# Nanobody changes against a DUF2853 domain-containing protein: what each one did at the interface

Target, a DUF2853 domain-containing protein from Rhizobiaceae: MPAPNRLDLTGIHEKLPLLHAAGIVRPQFRETKQPGGLMTDYLADVQKYDSGADEAIVNKIVRHLGIALRNKDSSLVSATDPKELERVKEKWCEKKLGISGGDADTAIAATVKEMSADRSKSRVTFYYLVAKNLGKLQAL

Starting design, a nanobody numbered straight along the chain: EVQLVESGGGLVQAGGSLGLSCSASGLTLSTYITGWYRQAPGKQREFVARIFVNGGTIYADTVKGRFTISRDNAKNTVYLQMNSLKPEDTAVYYCSSAGPGRPEYWGQGTLVTVSS

The predicted pose of the binder on its target:
């Protein structure tokens, strides 16, 4: 049986390598510009790890992270900083996804390993992979 | 060529047990994250269980305590032991393997039917 069609919850993983769409230009109103990228940049980065990632799910993660994505430093995850990983565990796994304890630790450790070659780990992608590893993409 | 082949599906009565296997060729499962998913008729595919490279495991809430995922590196095979089966466990079960920078591979699926 071939690979399944697109899944709303888990995504279709073999269809496309990646998309580097041109950024969306929008009017400046308050001198605020979202640093670190446009929505298409976030989706493309996630798709480096899960080519079938559902844009709707990535959008929900972007909305959850909100202000953190406005600053380059806070839009990235330092996987060697235990306090940052504990914040991911507490704010994302426990509070948003309802998962605590060893399962959260396991998923975070797996995500750190999966992204080990990426020196500038996108927070959107990190949160996506943690949720995927927990089997909680459908809960978003 | 990479192939994942599921086996062990069949008909079982509620309360019973069934073991599934996922055998791989063309890749070494111990270096991939491997998981089980299932899809019941008319429903979306859902996550069941995952085993990570380091041997850590994660389960969907609906199967926790009843299902066990394991890996035999010598046989290049991942297993799903399903105990205390319920009619709502009826589905086609799929094995998948993923690694960074690689396409996710999927097996053909094996049908599990749990009768009441």
């Amino acid at each position: 049986m071939p690979a399944p069609n697109r899944l709303d919850l888990t995504g279709i993983h073999e269809k496309l390598p990646l998309l580097h769409a041109a950024g969306i230009v929008r009017p400046q109103f308050r001198e605020t510009k979202q640093p670190g990228g446009l929505m298409t940049d976030y989706l493309a980065d996630v798709q480096k790890y899960d080519s079938g990632a559902d844009e709707a799910i990535v959008n929900k993660i972007v909305r959850h992270l909100g202000i953190a994505l406005r600053n380059k430093d806070s839009s990235l995850v330092s996987a060697t900083d235990p306090k940052e990983l504990e914040r991911v565990k507490e704010k994302w796994c426990e509070k948003k996804l309802g998962i605590s304890g060893g399962d959260a630790d396991t998923a975070i450790a797996a995500t750190v390993k999966e992204m080990s070659a990426d020196r500038s780990k996108s927070r959107v992608t990190f949160y996506y992979l943690v949720a995927k590893n927990l089997g909680k993409l459908q809960a978003l | 060529e990479v192939q994942l082949v599921e086996s062990g599906g069949g008909l079982v009565q509620a309360g019973g047990s069934l073991g599934l296997s996922c055998s791989a060729s063309g890749l070494t499962l111990s270096t991939y994250i491997t998981g089980w998913y299932r899809q019941a008729p008319g429903k979306q595919r859902e996550f069941v269980a995952r085993i990570f490279v380091n041997g850590g495991t994660i389960y969907a809430d609906t199967v926790k305590g009843r299902f066990t995922i394991s890996r035999d590196n010598a046989k290049n095979t991942v297993y799903l032991q399903m105990n205390s089966l319920k009619p709502e466990d009826t589905a086609v079960y799929y094995c998948s393997s993923a690694g960074p920078g690689r396409p996710e591979y999927w097996g053909q699926g094996t049908l599990v039917t749990v009768s009441s």

Everything below, structures and outcomes alike, was computed by a structural model rather than measured, so treat each effect as likely but unverified.

## F52Y + V53I

Both residues sat in CDR2 of the starting design, which was the first parent. F52 packed against the target's T106, A110 and N133, and V53 lay against the target's K113. F52Y added a hydroxyl to the ring, and V53I added one carbon to a greasy side chain.

From what the model says, F52Y + V53I likely diminishes binding, and by a lot. The parent stayed as it was. The model no longer settled on one way of docking, so there were no new contacts to read. The extra hydroxyl may have been unwelcome beside A110, but the contacts don't explain such a large drop from two small changes.

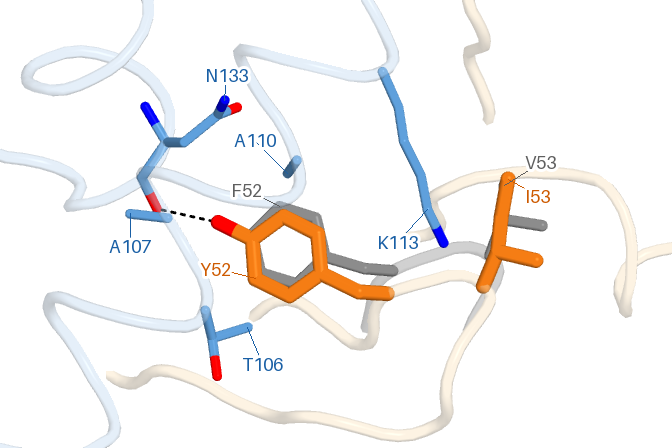
Close-up of F52Y + V53I, with the old side chains in gray, the new ones in orange and the target's T106, A107, A110, K113 and N133 in blue. Each close-up shows one of several predicted models, with close polar atoms joined by dashes; the text counts only contacts that most of the models share.

## V53T + P100S

This design paired CDR2 with CDR3. In the parent, V53 packed on the target's K113 and P100 packed on the target's E114, a helix residue. V53T kept roughly the same size but brought in a hydroxyl. P100S replaced a rigid ring with a small polar side chain.

Per the model, V53T + P100S probably impairs recognition of the target, again severely, and the parent was kept. No dependable placement came out of the prediction. Both changes traded nonpolar surface for polar, which may have cost some packing, but each old residue touched only one target residue, so the size of the loss remains unexplained.

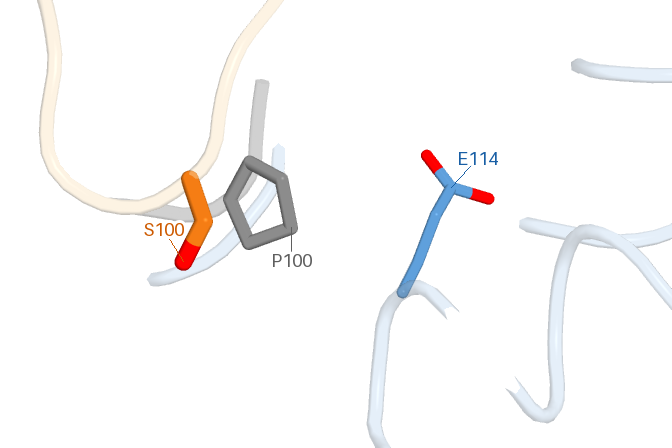
Close-up of P100S laid onto the earlier design's pose, with the target's E114.

## R50F + G101Y

R50, in CDR2, used its side chain to hydrogen-bond to the backbone of the target's K132 and N133, near the end of a helix. G101, in CDR3, only grazed the target's K48. R50F swapped a long, charged side chain for an aromatic one, and G101Y put a large ring where there had been no side chain.

Now, when it comes to R50F + G101Y, predicted binding to the target gets much worse. The parent carried on unchanged, and the new residues had no reliable contacts. Phenylalanine has no polar group to replace arginine's hydrogen bonds, which is a likely part of the problem, though the bulk at 101 arrived at the same time.

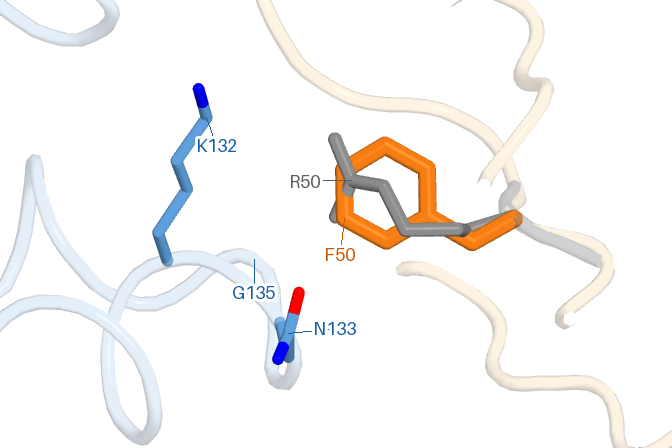
Close-up of R50F laid onto the earlier design's pose, with the target's K132, N133 and G135.

## I58Q + P100M

I58, in CDR2, packed on the target's T106, A107 and L134. P100 was again the CDR3 residue against the target's E114. I58Q turned a greasy side chain into a polar one, while P100M replaced the compact ring with a long, flexible chain.

From what the model says, I58Q + P100M likely diminishes binding, with a large drop, so neither change was kept. The predicted complex lost its definite arrangement. A polar amide is probably a poor stand-in for isoleucine next to A107 and L134, but this pair can't separate that from the change at 100.

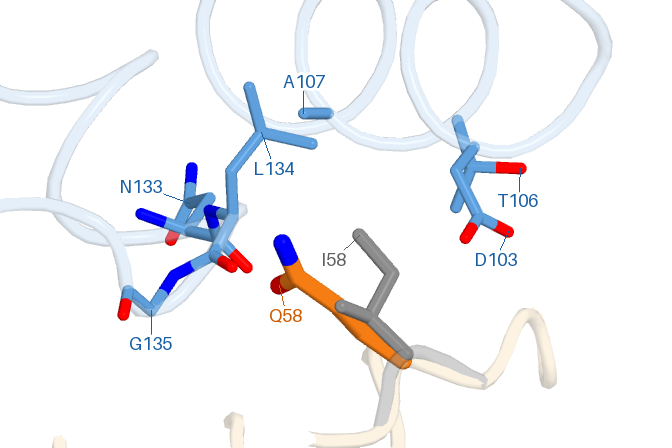
Close-up of I58Q laid onto the earlier design's pose, with the target's D103, T106, A107, N133, L134 and G135.

## T57Q + P100N

T57, in CDR2, made only slight contact with the target's D103 and T106. P100 still packed on the target's E114. T57Q lengthened a small polar side chain, and P100N put a polar amide in place of the proline ring.

Per the model, T57Q + P100N probably impairs recognition of the target, and badly. The parent stayed put. The model couldn't place the binder with any certainty, so neither new side chain can be assigned a role. Extra length at 57 may have crowded the helix, but the contacts alone don't show it.

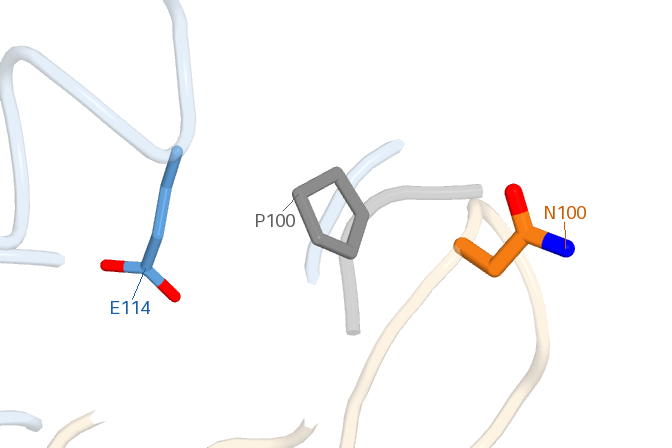
Close-up of P100N laid onto the earlier design's pose, with the target's E114.

## R50Y + E104D

R50 made its side-chain hydrogen bonds to the backbone of K132 and N133 on the target. E104, in CDR3, formed a salt bridge with the target's K132 while sitting close to the target's D50, which has the same charge. R50Y gave up the positive charge but kept a polar group. E104D kept the negative charge on a shorter side chain.

Now, when it comes to R50Y + E104D, predicted binding to the target gets far worse, and the parent was retained. No trustworthy interface emerged. Tyrosine is uncharged and shaped quite differently from arginine, so it probably couldn't take over the same bonds, though the pair doesn't isolate that effect.

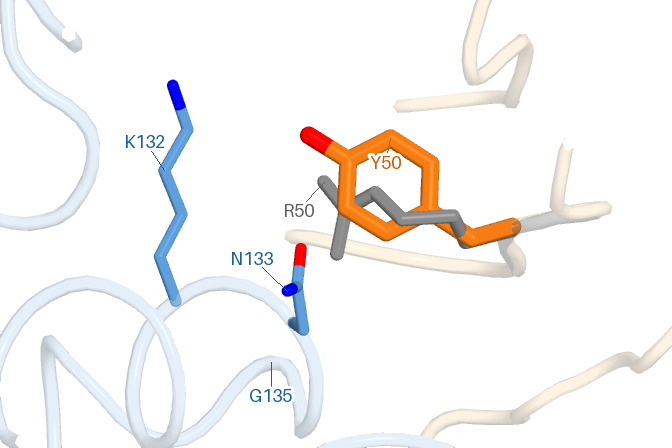
Close-up of R50Y laid onto the earlier design's pose, with the target's K132, N133 and G135.

## R102T + E104Q

Both changes were in CDR3. R102 had no steady contact with the target, while E104 held the salt bridge to the target's K132 and sat near its D50. R102T removed a positive charge and much of the length. E104Q kept nearly the same shape but removed the negative charge.

From what the model says, R102T + E104Q likely diminishes binding, once more by a wide margin. The parent didn't change. The docking became too uncertain to read contacts from. Glutamine can't form a salt bridge with K132, which is a reasonable suspect, even though it would also have eased the like-charge clash with D50.

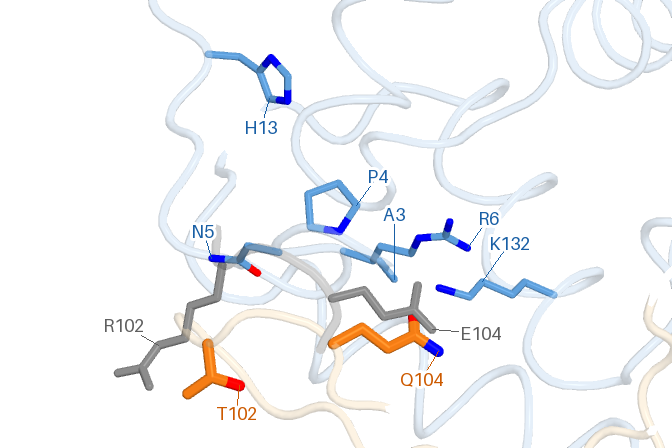
Close-up of E104Q + R102T, with the target's A3, P4, N5, R6, H13 and K132.

## G56A + I58L

G56, in CDR2, just brushed the target's T106. Nearby, I58 packed on the target's T106, A107 and L134. G56A added a single methyl group, and I58L kept the same atoms in a differently branched side chain.

Per the model, G56A + I58L probably impairs recognition of the target, and the predicted loss was large. Neither change went forward. The binder had no settled position in the result. Leucine is as greasy as isoleucine, so grease alone doesn't seem to be enough at 58. Its different shape may matter, but the contacts don't prove it.

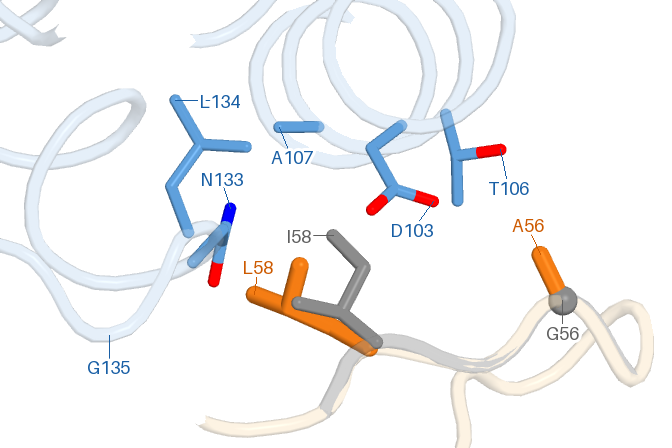
Close-up of I58L + G56A laid onto the earlier design's pose, with the target's D103, T106, A107, N133, L134 and G135.

## P103Q + E104V

P103, in CDR3, had no steady contact with the target. Its neighbor E104 paired with the target's K132 and lay close to the target's D50. P103Q brought in a flexible polar side chain, and E104V replaced the acid with a small greasy one.

Now, when it comes to P103Q + E104V, predicted binding to the target gets much worse. The parent was still the starting design. The model gave no firm pose for the pair. Valine has no charge to offer K132, so a lost salt bridge is a plausible reason, with the change at 103 as a possible accomplice.

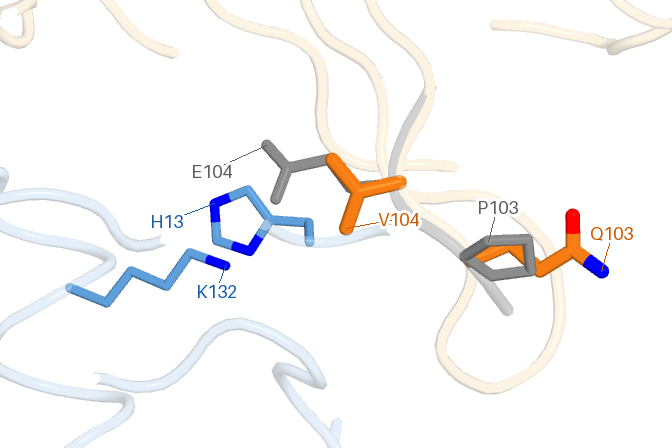
Close-up of E104V + P103Q laid onto the earlier design's pose, with the target's H13 and K132.

## I33T + G56S

I33, in CDR1, packed on the target's E114. G56, in CDR2, lightly touched the target's T106. I33T exchanged a greasy side chain for a smaller one with a hydroxyl, and G56S added a small polar side chain.

From what the model says, I33T + G56S likely enhances binding, a plain improvement, so both changes became part of the parent. The pose shifted. T33 now only skimmed E114, S56 still just touched T106, and I58 lost its packing on A107. Fewer contacts don't explain a gain. One guess is that threonine is more at ease than isoleucine beside a charged glutamate.

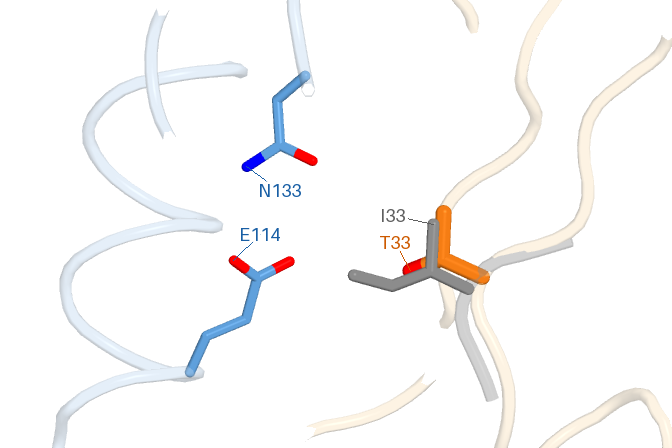
Close-up of I33T, with the target's E114 and N133.

## P100T + G101A

In the new parent, P100 made only light contact with the target's E114, and G101 had no steady contact. Both are in CDR3. P100T opened the proline ring into a small side chain with a hydroxyl and a methyl, while G101A added one methyl.

Per the model, P100T + G101A probably leaves recognition of the target intact. With no clear gain, the parent was kept without them. The pose shifted, T100 packed on E114, A101 brushed K48, and R50 gained packing on N133. These extra contacts didn't translate into a better prediction, and why they didn't isn't clear.

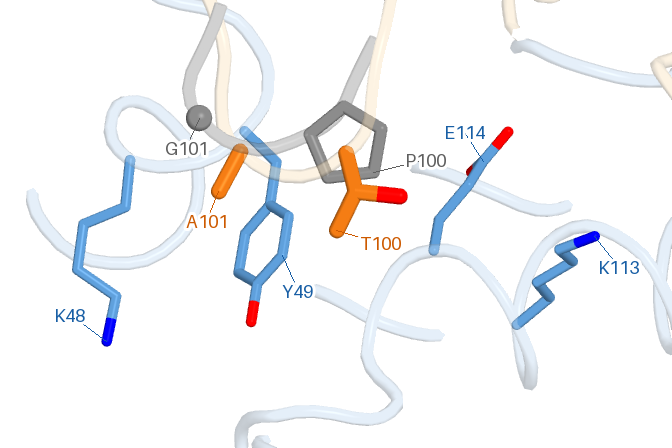
Close-up of P100T + G101A, with the target's K48, Y49, K113 and E114.

## R50G + F52N

Both positions are in CDR2. R50 hydrogen-bonded through its side chain to the backbone of the target's K132 and N133, and F52 packed on the target's T106, A110 and N133. R50G removed the side chain altogether, and F52N replaced the ring with a small polar amide.

Now, when it comes to R50G + F52N, predicted binding to the target gets worse, so the parent stood. The binder docked differently. G50 had no steady contact, and N52 hydrogen-bonded to the target's S100 instead. That single new bond probably didn't make up for losing both the arginine's bonds and the aromatic packing.

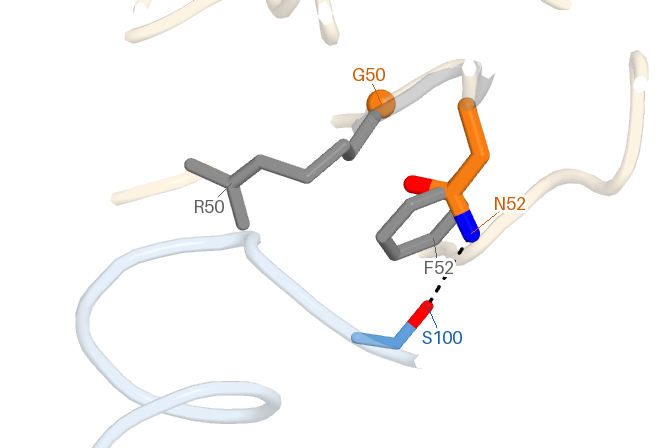
Close-up of F52N + R50G, with the old binder laid onto the new pose and the target's S100.

## F52H + S56H

F52 still packed on the target's T106, A110 and N133, and S56, carried in the parent, lightly touched T106. F52H kept an aromatic ring but made it smaller and more polar. S56H put a ring where a small serine had been.

From what the model says, F52H + S56H likely diminishes binding, and heavily. The parent was unchanged, and no clear docking was predicted. Histidine's polar ring may suit the ground near A110 less well than phenylalanine, but added bulk at 56 could equally have contributed.

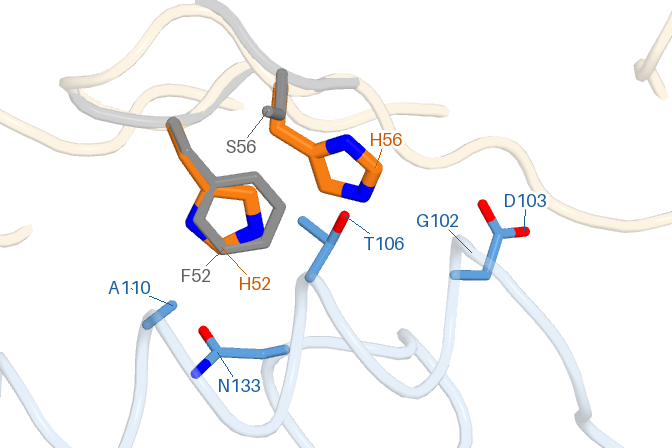
Close-up of F52H + S56H laid onto the earlier design's pose, with the target's G102, D103, T106, A110 and N133.

## A98Y + E104D

A98, in CDR3, had no steady contact with the target. E104 held its salt bridge with the target's K132 and remained near D50. A98Y introduced a large aromatic side chain with a hydroxyl, and E104D shortened the acid without changing its charge.

Per the model, A98Y + E104D probably enhances recognition of the target, a plain gain, and both changes joined the parent. The pose shifted. Y98 packed on K132 and hydrogen-bonded to N133, D104 kept the salt bridge and the nearby like charge, and I58 lost its packing on L134. The new tyrosine contacts are a likely source of the gain, though the shorter acid came with them.

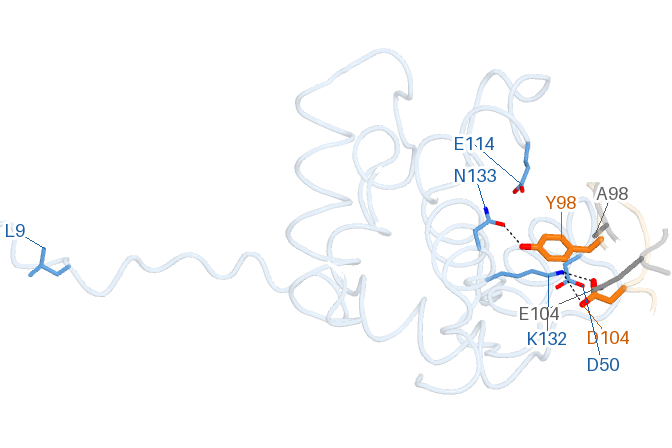
Close-up of E104D + A98Y, with the target's L9, D50, E114, K132 and N133.

## S56A + Y98F

S56 lightly touched the target's T106. Y98 packed on the target's K132 and hydrogen-bonded to its N133. Each change removed a hydroxyl: S56A left a methyl, and Y98F left a plain aromatic ring.

Now, when it comes to S56A + Y98F, predicted binding to the target gets worse, so the parent kept S56 and Y98. A56 still grazed T106 and F98 still packed on K132, but the hydrogen bond to N133 was gone. That lost bond is the clearest difference, although S56A may have played a part.

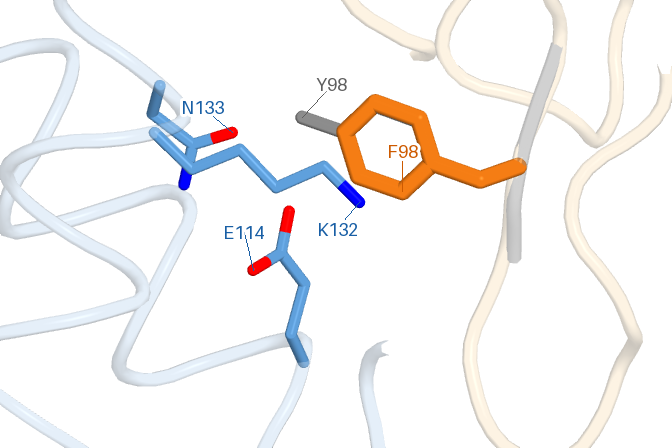
Close-up of Y98F, with the old binder laid onto the new pose and the target's E114, K132 and N133.

## P100A + D104E

P100 packed on the target's E114, and D104 paired with K132 while lying near D50. P100A trimmed the ring to a methyl. D104E restored the longer acid, this time with Y98 present.

From what the model says, P100A + D104E likely diminishes binding, with a large loss, and the parent was kept. The binder took up a different pose in which neither A100 nor E104 held a steady contact. The acid's charge was unchanged, so charge alone can't explain it. The loss of both anchors fits the result, but not which change caused it.

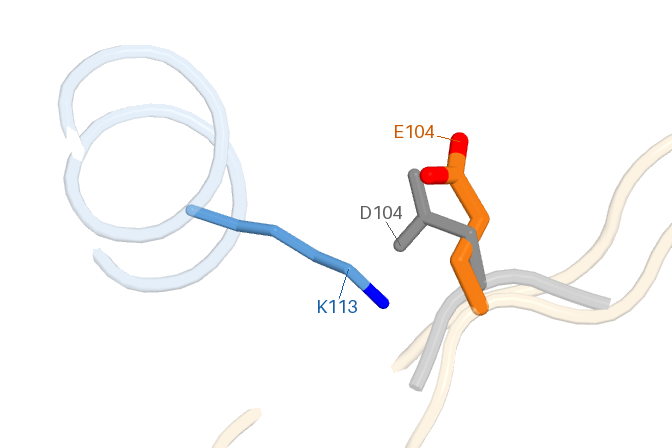
Close-up of D104E, with the old binder laid onto the new pose and the target's K113.

## F52L + R102Y

F52 packed on the target's T106, A110 and N133, while R102 only brushed Y49. F52L kept a greasy side chain but lost the ring. R102Y replaced a positive charge with an aromatic side chain.

Per the model, F52L + R102Y probably impairs recognition of the target, and strongly, so the parent stayed. The pose shifted: L52 kept only T106, I58 lost D103, and Y102 lightly touched Y49, D50 and S51. Leucine probably covers less surface than phenylalanine's flat ring, and the light new touches didn't compensate.

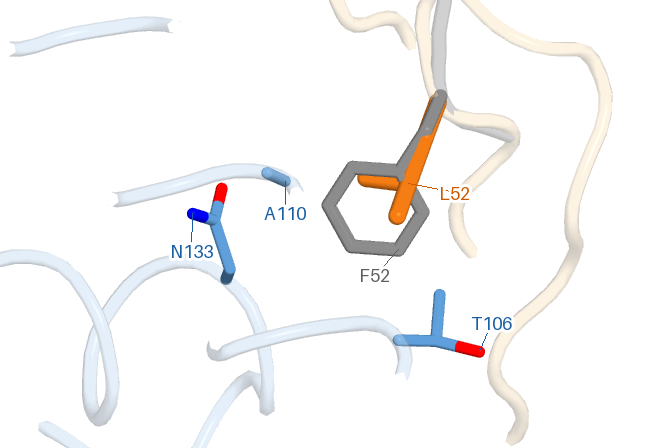
Close-up of F52L, with the old binder laid onto the new pose and the target's T106, A110 and N133.

## F52Y + G101Y

F52 held the same three target residues, T106, A110 and N133, and G101 grazed K48 and Y49. F52Y again added a hydroxyl to the ring, now in a parent carrying Y98. G101Y again placed a large side chain on a glycine.

Now, when it comes to F52Y + G101Y, predicted binding to the target gets far worse, and the parent was left alone. The model found no convincing pose. The added hydroxyl may fit poorly beside A110, but the bulk at 101 is just as open to suspicion.

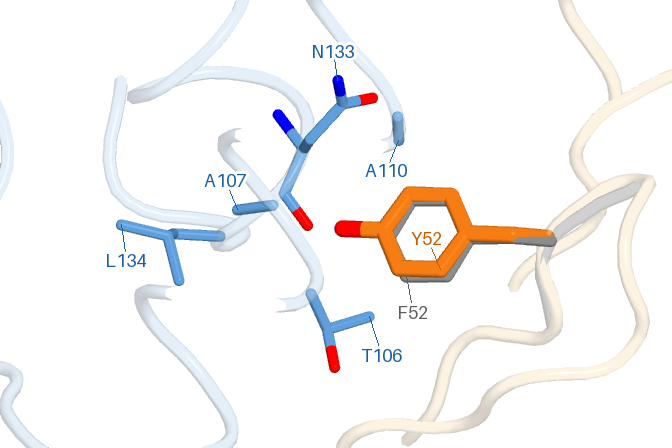
Close-up of F52Y laid onto the earlier design's pose, with the target's T106, A107, A110, N133 and L134.

## The best design overall

The best design was the starting nanobody plus I33T, G56S, A98Y and E104D, and it was predicted to be far better than the start.

Final design: EVQLVESGGGLVQAGGSLGLSCSASGLTLSTYTTGWYRQAPGKQREFVARIFVNGSTIYADTVKGRFTISRDNAKNTVYLQMNSLKPEDTAVYYCSSYGPGRPDYWGQGTLVTVSS

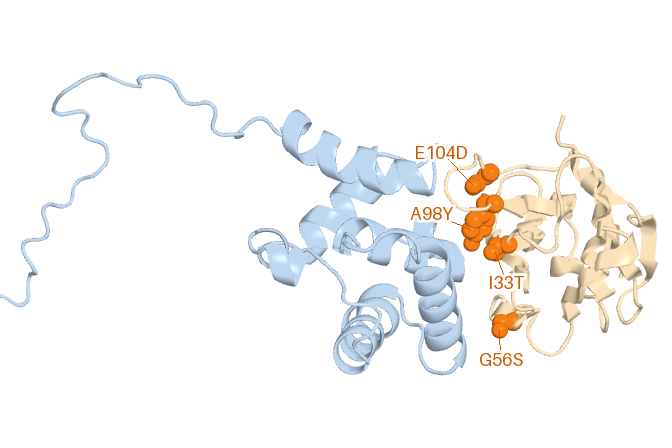
The whole final complex, with the target in pale blue, the binder in pale orange and the side chains that differ from the start as orange spheres.

## What this target wants from a binder

The predictions favor a greasy aromatic side chain at 52, set against the target's T106, A110 and N133. Tyrosine, histidine, leucine and asparagine all came out worse there, though always alongside another change. At 58, they favor keeping isoleucine: glutamine and leucine both went with large losses, also in pairs.

The end of the target's helix around K132 and N133 seems to want polar and charged partners. Keep arginine at 50, where phenylalanine, tyrosine and glycine all fared worse. Tyrosine at 98 adds packing and a hydrogen bond, and losing its hydroxyl went with a plain drop. Position 104 favors an acid to pair with K132, since neutral replacements did badly. Aspartate works with Y98, but charge isn't the whole story, because going back to glutamate alongside P100A also failed.

Near the target's E114, threonine at 33 came with a gain, and proline at 100 is the safe choice, although threonine was tolerated there with G101A. Serine at 56 is favored over glycine only as part of a pair. Avoid large side chains at 101, where tyrosine failed twice, and be wary of changing V53 or R102, whose replacements all came with large losses. F47, against G135, and K64, paired with D103, are part of the final interface but were never varied, so their importance is still an open question.